# Fitting a nanobody to a YCII-related domain-containing protein

The site on this YCII-related domain-containing protein poses a problem of mixed chemistry. Its helices, strands and loops place methionines, leucines and aromatic rings beside charges of both signs, so a binder must cover nonpolar surface without leaving polar groups buried and unpaired. All structures and binding effects described here are inferred by computation, not observed in experiments.

Target sequence: MAKYVLLKHYRGAPAGVNDVPMEQWSERDVADHLQYMEDFAERLRESGEFVDSLALSDRGTFVRYDGVGRPPLTDSAALDAKDLVAGWMIIDVADHDRALELAAELSAEPGKDGEPIHEWLELRPVLG

Starting nanobody: QWQLVESGGGLVQAGGSLRLSCTASGFTISKFDLGWYRQTAGNEREWVALIESSGSTNYADSVKGRFTISRDNAKNTVYLQMNSLKPEDTAVYYCTAQRAVRGFDVLDYWGQGTPVTVSS

Modelled complex:
Amino acid sequence: MAKYVLLKHYRGAPAGVNDVPMEQWSERDVADHLQYMEDFAERLRESGEFVDSLALSDRGTFVRYDGVGRPPLTDSAALDAKDLVAGWMIIDVADHDRALELAAELSAEPGKDGEPIHEWLELRPVLG
Amino acid sequence: QWQLVESGGGLVQAGGSLRLSCTASGFTISKFDLGWYRQTAGNEREWVALIESSGSTNYADSVKGRFTISRDNAKNTVYLQMNSLKPEDTAVYYCTAQRAVRGFDVLDYWGQGTPVTVSS
Repeated sequence: MAKYVLLKHYRGAPAGVNDVPMEQWSERDVADHLQYMEDFAERLRESGEFVDSLALSDRGTFVRYDGVGRPPLTDSAALDAKDLVAGWMIIDVADHDRALELAAELSAEPGKDGEPIHEWLELRPVLG
Repeated sequence: QWQLVESGGGLVQAGGSLRLSCTASGFTISKFDLGWYRQTAGNEREWVALIESSGSTNYADSVKGRFTISRDNAKNTVYLQMNSLKPEDTAVYYCTAQRAVRGFDVLDYWGQGTPVTVSS
């Protein structure tokens, strides 16, 4: 068994296929998208491959120690950064091929008119 | 169709006040975190204020004490009260609505923006 993190990014690489902004999706399109995501996670829970997941705000704060008796230094994350993480899911799977299968299935999530959005997802092994 | 529409922008003298409004249509804001961003020409968008679905608020250091974010779920509207305005507050202001959904997905809606100009 091996653990991987699946990462979605706010400004990931454009797929060029069904790249319609979510504002233009019907209420049905959004509902179908959300149902697909729920079904995906539930199947992984049933198979024991789901570990945990979270969605993240785009309002990140970098923090740095500034010395004894000093308040920390802070800076805001760049909103437009390519690697700005929107969410993560940890999976525990038999091998890398299984992780690729799951990432591809998630990348096929429906968007406008129920068509797959071909989202680029980052698959990163957990160091162990 | 899901929309956020900002209003209330305009020209104001330094030291003055403006109140921005943003009304959602096609969805209800009650479960969304709502926010305001601003952008000047040639620069990245800058976060200004956040109000969570719980009602909890947070502000960028540059606006703390001068700006107040609020929400009215019954009117499906978020507000930004801007007081003691400075020329550096000149920007296009964008309203946002975000909601984490099951797994690790985000519903992320943006308005088209409303310009604010603060003259010295």

Residues are numbered sequentially along each chain, not by an antibody convention. The starting nanobody is the first running best.

## Trial 1. Positions 98 and 102

Changing glutamine 98 to glutamate and arginine 102 to proline, both in the binder's third binding loop (CDR3), lowers predicted affinity. Originally, Gln98 hydrogen-bonds to target Tyr10 and Arg102 forms a salt bridge with target Glu38. The variant cannot be placed reliably on the target, and the effects of the new charge and the stiffer backbone cannot be separated.

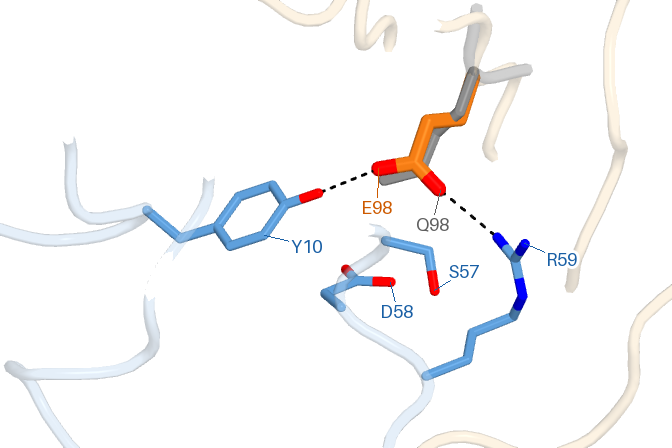
Glutamine 98 to glutamate near target Tyr10, Ser57, Asp58 and Arg59, with the old side chain gray, the new one orange and the target's residues blue. Dashes in these pictures mark polar contacts in a single prediction; the description keeps to bonds found in a majority of the models.

## Trial 2. Positions 98 and 106

Glutamine 98 to leucine with valine 106 to proline gives a poorer predicted binder. Leucine cannot keep the hydrogen bond to target Tyr10. Val106 only grazes target residues such as Tyr10 and Ala86, but proline could alter the shape of CDR3. With no dependable model of the complex, that remains conjecture.

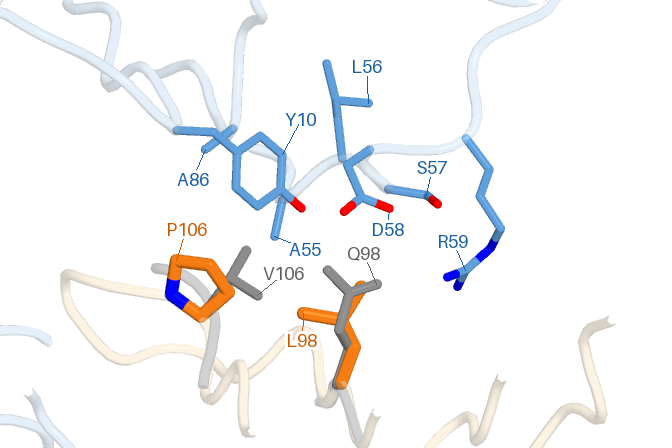
Valine 106 to proline and glutamine 98 to leucine, laid onto the earlier design's pose near target Tyr10, Asp58 and Ala86.

## Trial 3. Positions 103 and 104

Glycine 103 to glutamine with phenylalanine 104 to asparagine is predicted to be harmless, but offers no gain and is not kept. Binder Phe104 occupies a largely nonpolar pocket formed by target Leu6, Lys8, Met37, Gly87, Trp88, Met89 and Leu106. The smaller asparagine retains only Lys8, Gly87 and Trp88, while Gln103 reaches target Ala41, perhaps offsetting the loss.

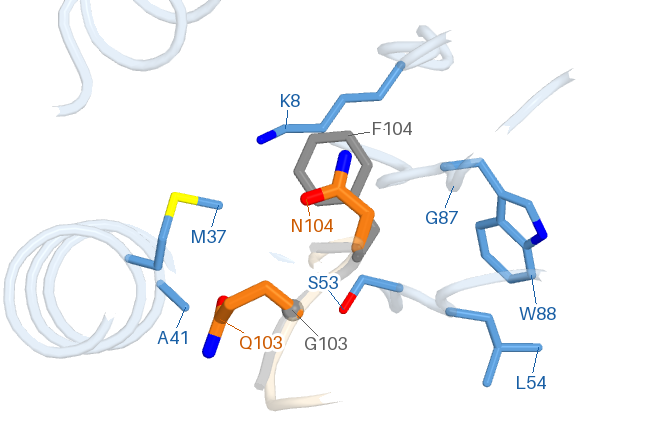
Phenylalanine 104 to asparagine and glycine 103 to glutamine near target Lys8, Ala41, Gly87 and Trp88.

## Trial 4. Positions 107 and 109

The predicted effect of leucine 107 to tyrosine with tyrosine 109 to glutamine is negative. Both original CDR3 residues rest against target Met22, and Tyr109 also meets Glu23. Added bulk at 107 or the missing ring at 109 may spoil this fit, though the variant's placement is too uncertain to tell.

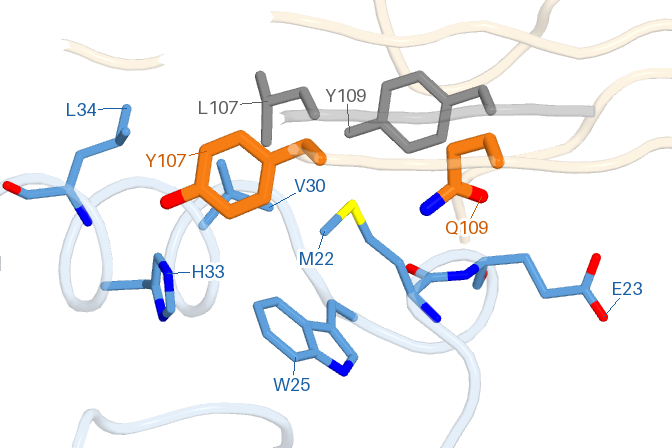
Leucine 107 to tyrosine and tyrosine 109 to glutamine near target Met22, Glu23 and Val30.

## Trial 5. Positions 50 and 107

With leucine 50 to glycine in CDR2 and leucine 107 to isoleucine in CDR3, the design comes out behind in the prediction. Glycine removes the side chain lying against target Arg59, and isoleucine moves a branch point beside target Met22. Either might loosen packing, but no trustworthy arrangement emerges.

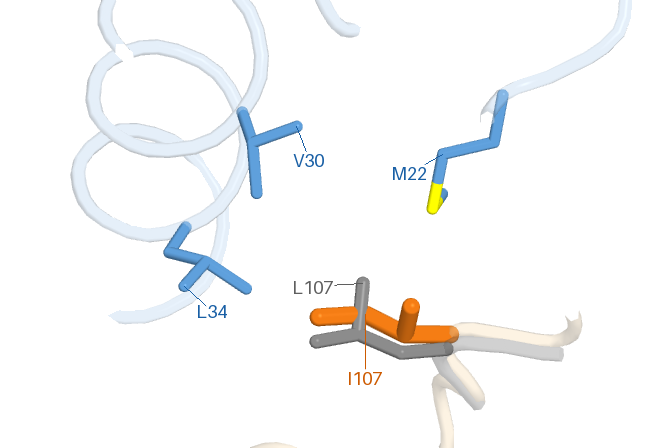
Leucine 107 to isoleucine near target Met22, Val30 and Leu34.

## Trial 6. Position 98

Glutamine 98 to serine, on its own, is predicted to be harmful. Serine is polar too, but is probably too short to reach target Tyr10 as glutamine does. This is a chemical inference, since the variant has no convincing modelled position.

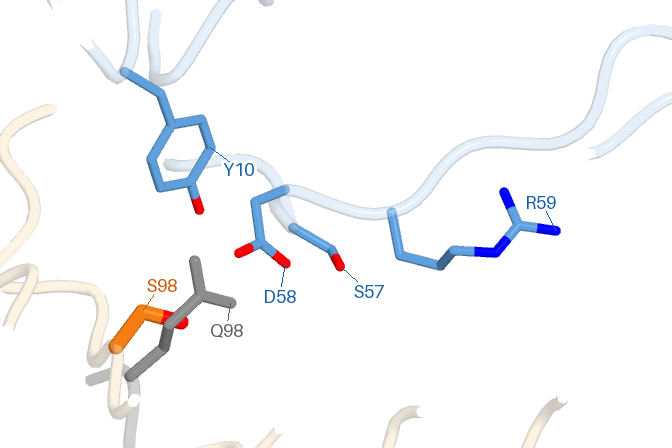
Glutamine 98 to serine near target Tyr10, Ser57, Asp58 and Arg59.

## Trial 7. Positions 33 and 105

After aspartate 33 to tyrosine and aspartate 105 to leucine, predicted affinity is lower. Binder Asp33, in CDR1, has no consistent partner. Asp105, in CDR3, forms a salt bridge with target Lys8 and a hydrogen bond with His33, despite lying near the target's acidic Glu109. Leucine can make neither bond, a plausible cost, although the new contacts are unresolved and the tyrosine may contribute.

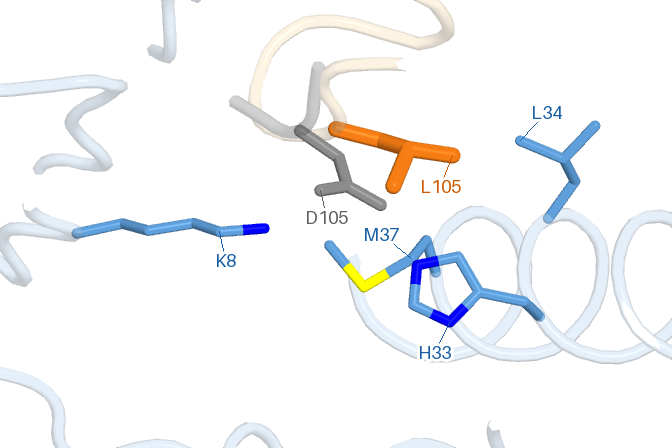
Aspartate 105 to leucine near target Lys8, His33 and Met37.

## Trial 8. Positions 102 and 108

Arginine 102 to alanine with aspartate 108 to lysine yields a better predicted binder, which becomes the running best. Binder Asp108 sits near another negative charge, target Asp58, and lysine turns that likely repulsion into a salt bridge. Ala102 gives up the salt bridge to target Glu38 and settles against Met37, while binder Gly103 gains a backbone hydrogen bond to target Ala55. Either replacement, or both, could account for the gain.

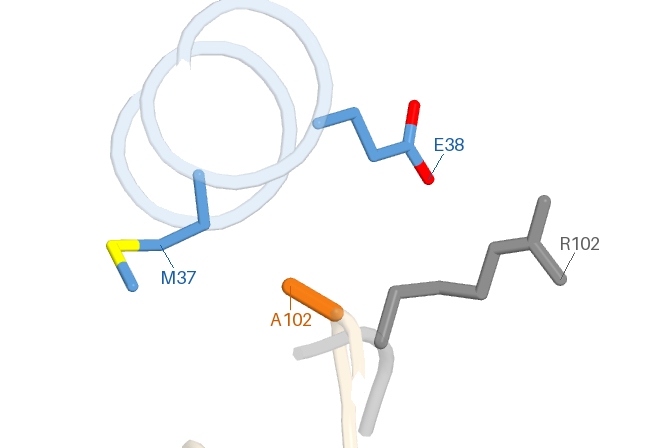
Arginine 102 to alanine near target Met37 and Glu38.

## Trial 9. Positions 104 and 109

Phenylalanine 104 to tyrosine with tyrosine 109 to phenylalanine comes out ahead in the prediction, and both are carried forward. Tyr104 loses contact with target Lys8, Leu54, Gly87 and Trp88, but stays against Met37, Ser53, Met89 and Leu106 and hydrogen-bonds to the Met37 backbone. Phe109 preserves the contacts with target Met22 and Glu23. The new hydrogen bond is an attractive explanation, though the trial does not isolate it.

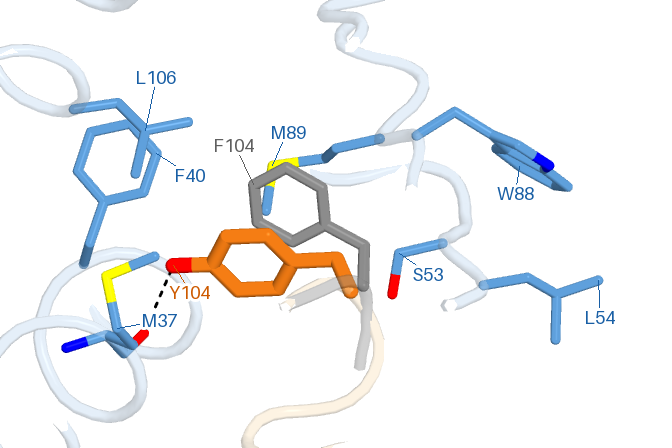
Phenylalanine 104 to tyrosine near target Met37, Ser53, Met89 and Leu106.

## Trial 10. Position 98

Glutamine 98 to glutamate, now tried alone, has a negative predicted effect. Hydrogen bonds to target Tyr10 and Ser57 give way to a salt bridge with Arg59. That arginine now also lies near the binder's positive Lys108, and binder Tyr104 loses its hydrogen bond. The new ion pair apparently does not repay these costs.

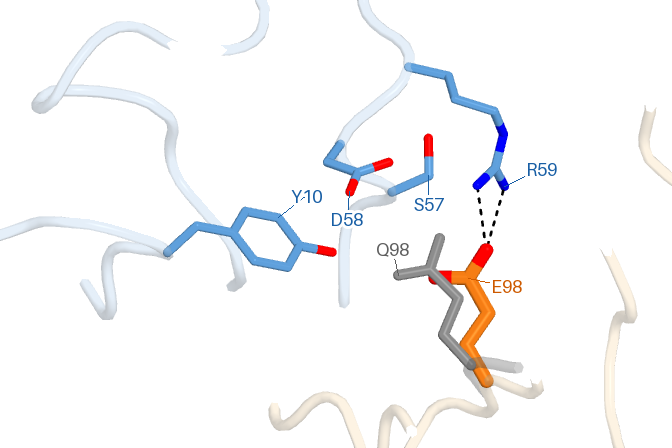
Glutamine 98 to glutamate near target Tyr10, Ser57 and Arg59.

## Trial 11. Positions 98 and 104

Glutamine 98 to phenylalanine with tyrosine 104 to valine makes a much poorer predicted binder. Phe98 loses glutamine's hydrogen bonds and merely brushes target Tyr10, Ser57 and Asp58. Val104 meets target Gly87, Trp88 and Met89 but leaves Met37, Ser53 and Leu106. Weakening two patches at once may explain the size of the drop.

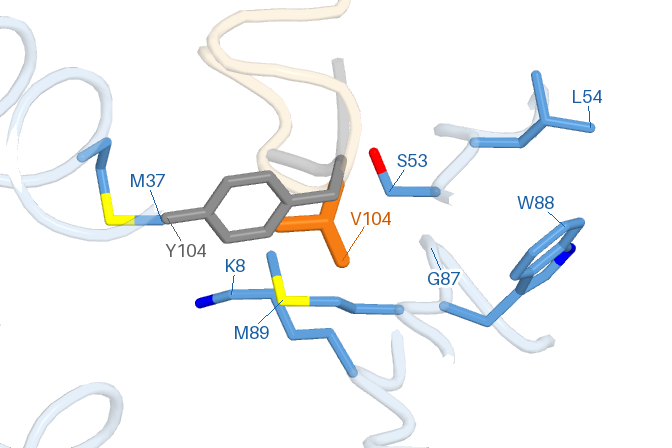
Tyrosine 104 to valine near target Met37, Gly87, Trp88 and Met89.

## Trial 12. Position 98

With glutamine 98 to leucine alone, predicted affinity is higher, and the replacement joins the running best. Leucine trades hydrogen bonds to target Tyr10 and Ser57 for packing against Tyr10 and Asp58, and the backbone of binder Trp110 gains a hydrogen bond to target Glu23. Fit seems to matter more here than polarity. The setback in trial 2 may therefore reflect Pro106 or the earlier sequence context.

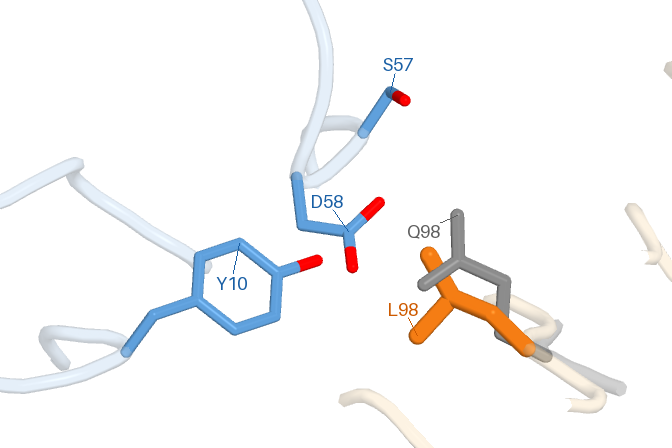
Glutamine 98 to leucine near target Tyr10, Ser57 and Asp58.

## Trial 13. Positions 26 and 102

Glycine 26 to phenylalanine with alanine 102 to proline is predicted to be very harmful. Position 26, in CDR1, only skims target Glu27 before and after. Pro102 draws back from target Met37 and Glu38, binder Gly103 loses its backbone hydrogen bonds to target Leu54 and Ala55, and binder Tyr104 loses its bond to Met37. This pattern suggests that proline distorts CDR3, although Phe26 cannot be excluded.

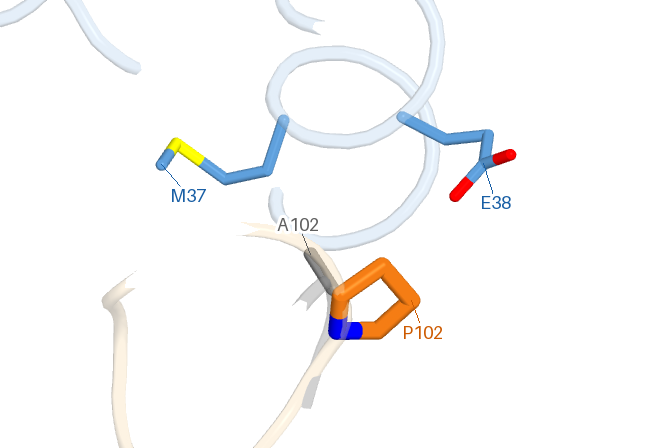
Alanine 102 to proline near target Met37 and Glu38.

## Trial 14. Positions 98 and 104

Leucine 98 to serine with tyrosine 104 to tryptophan comes out behind in the prediction. Ser98 has no lasting contact in place of leucine's packing. Trp104 spreads further across the pocket, reaching target Leu6, Lys8, Trp88 and Leu121, but lacks the hydrogen bond to Met37. Because serine is also unfavorable in trial 6, tryptophan's own effect remains unclear.

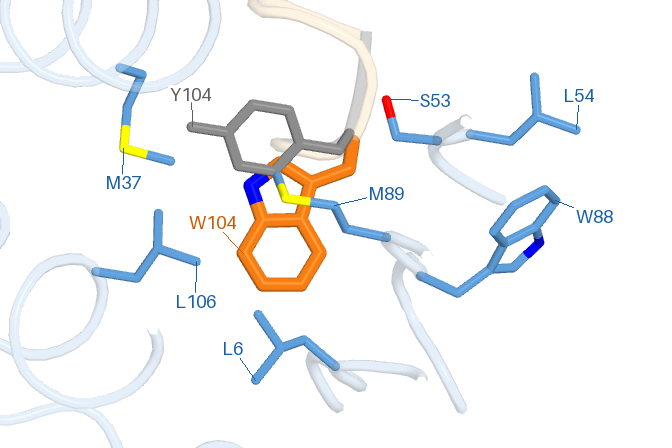
Tyrosine 104 to tryptophan near target Leu6, Met37, Trp88 and Met89.

## Trial 15. Positions 98 and 104

For leucine 98 to isoleucine with tyrosine 104 to threonine, the predicted effect is strongly negative. Ile98 makes only glancing contact with target Tyr10 and Asp58. Thr104 lies against just Trp88 and Met89 of the target, and binder Gly103 loses its hydrogen bond to target Ser53. Both new side chains branch next to the backbone and may lack the shape to fill their sites.

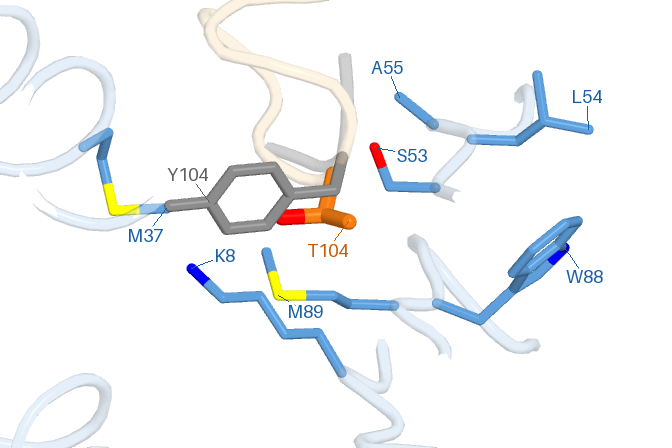
Tyrosine 104 to threonine near target Met37, Ser53, Trp88 and Met89.

## The resulting design

The best design overall comes from trial 12 and carries Leu98, Ala102, Tyr104, Lys108 and Phe109. It is a far better predicted binder than the start, although confidence in its modelled interface is only moderate.

Final sequence: QWQLVESGGGLVQAGGSLRLSCTASGFTISKFDLGWYRQTAGNEREWVALIESSGSTNYADSVKGRFTISRDNAKNTVYLQMNSLKPEDTAVYYCTALRAVAGYDVLKFWGQGTPVTVSS

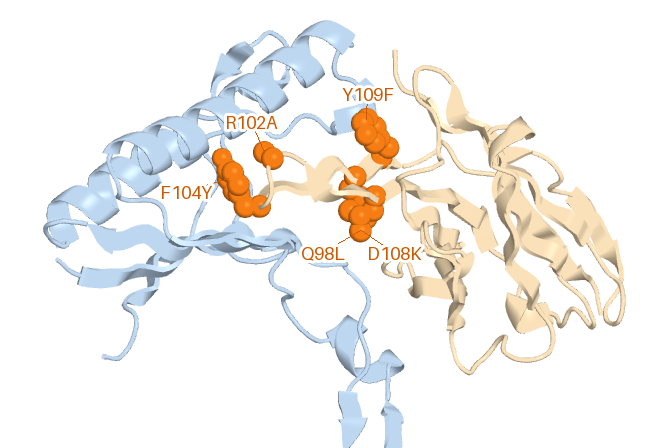
The whole final complex, with the target pale blue, the binder pale orange and side chains that differ from the start as orange spheres.

## What this target wants from a binder

The predictions favor an interface carried by CDR3. Its center is tyrosine at 104, whose ring lies among target Met37, Met89 and Leu106 while its hydroxyl finds a backbone partner. Beside it, small residues at 102 and 103 accompany backbone pairing with target Leu54 and Ala55. At 98, leucine suits the surface of target Tyr10 and Asp58 best among the residues tried.

The favored design also matches charges, with aspartate at 105 facing target Lys8 and lysine at 108 facing target Asp58. Nonpolar residues at 106, 107 and 109 cover target Tyr10 and Met22, while binder Trp47 and Leu50 lie against target Arg59.

The predictions disfavor serine and glutamate at 98. Less certainly, because the evidence comes from paired replacements, they argue against proline at 102 or 106, valine or threonine at 104, phenylalanine or isoleucine at 98, and removal of the charge at 105.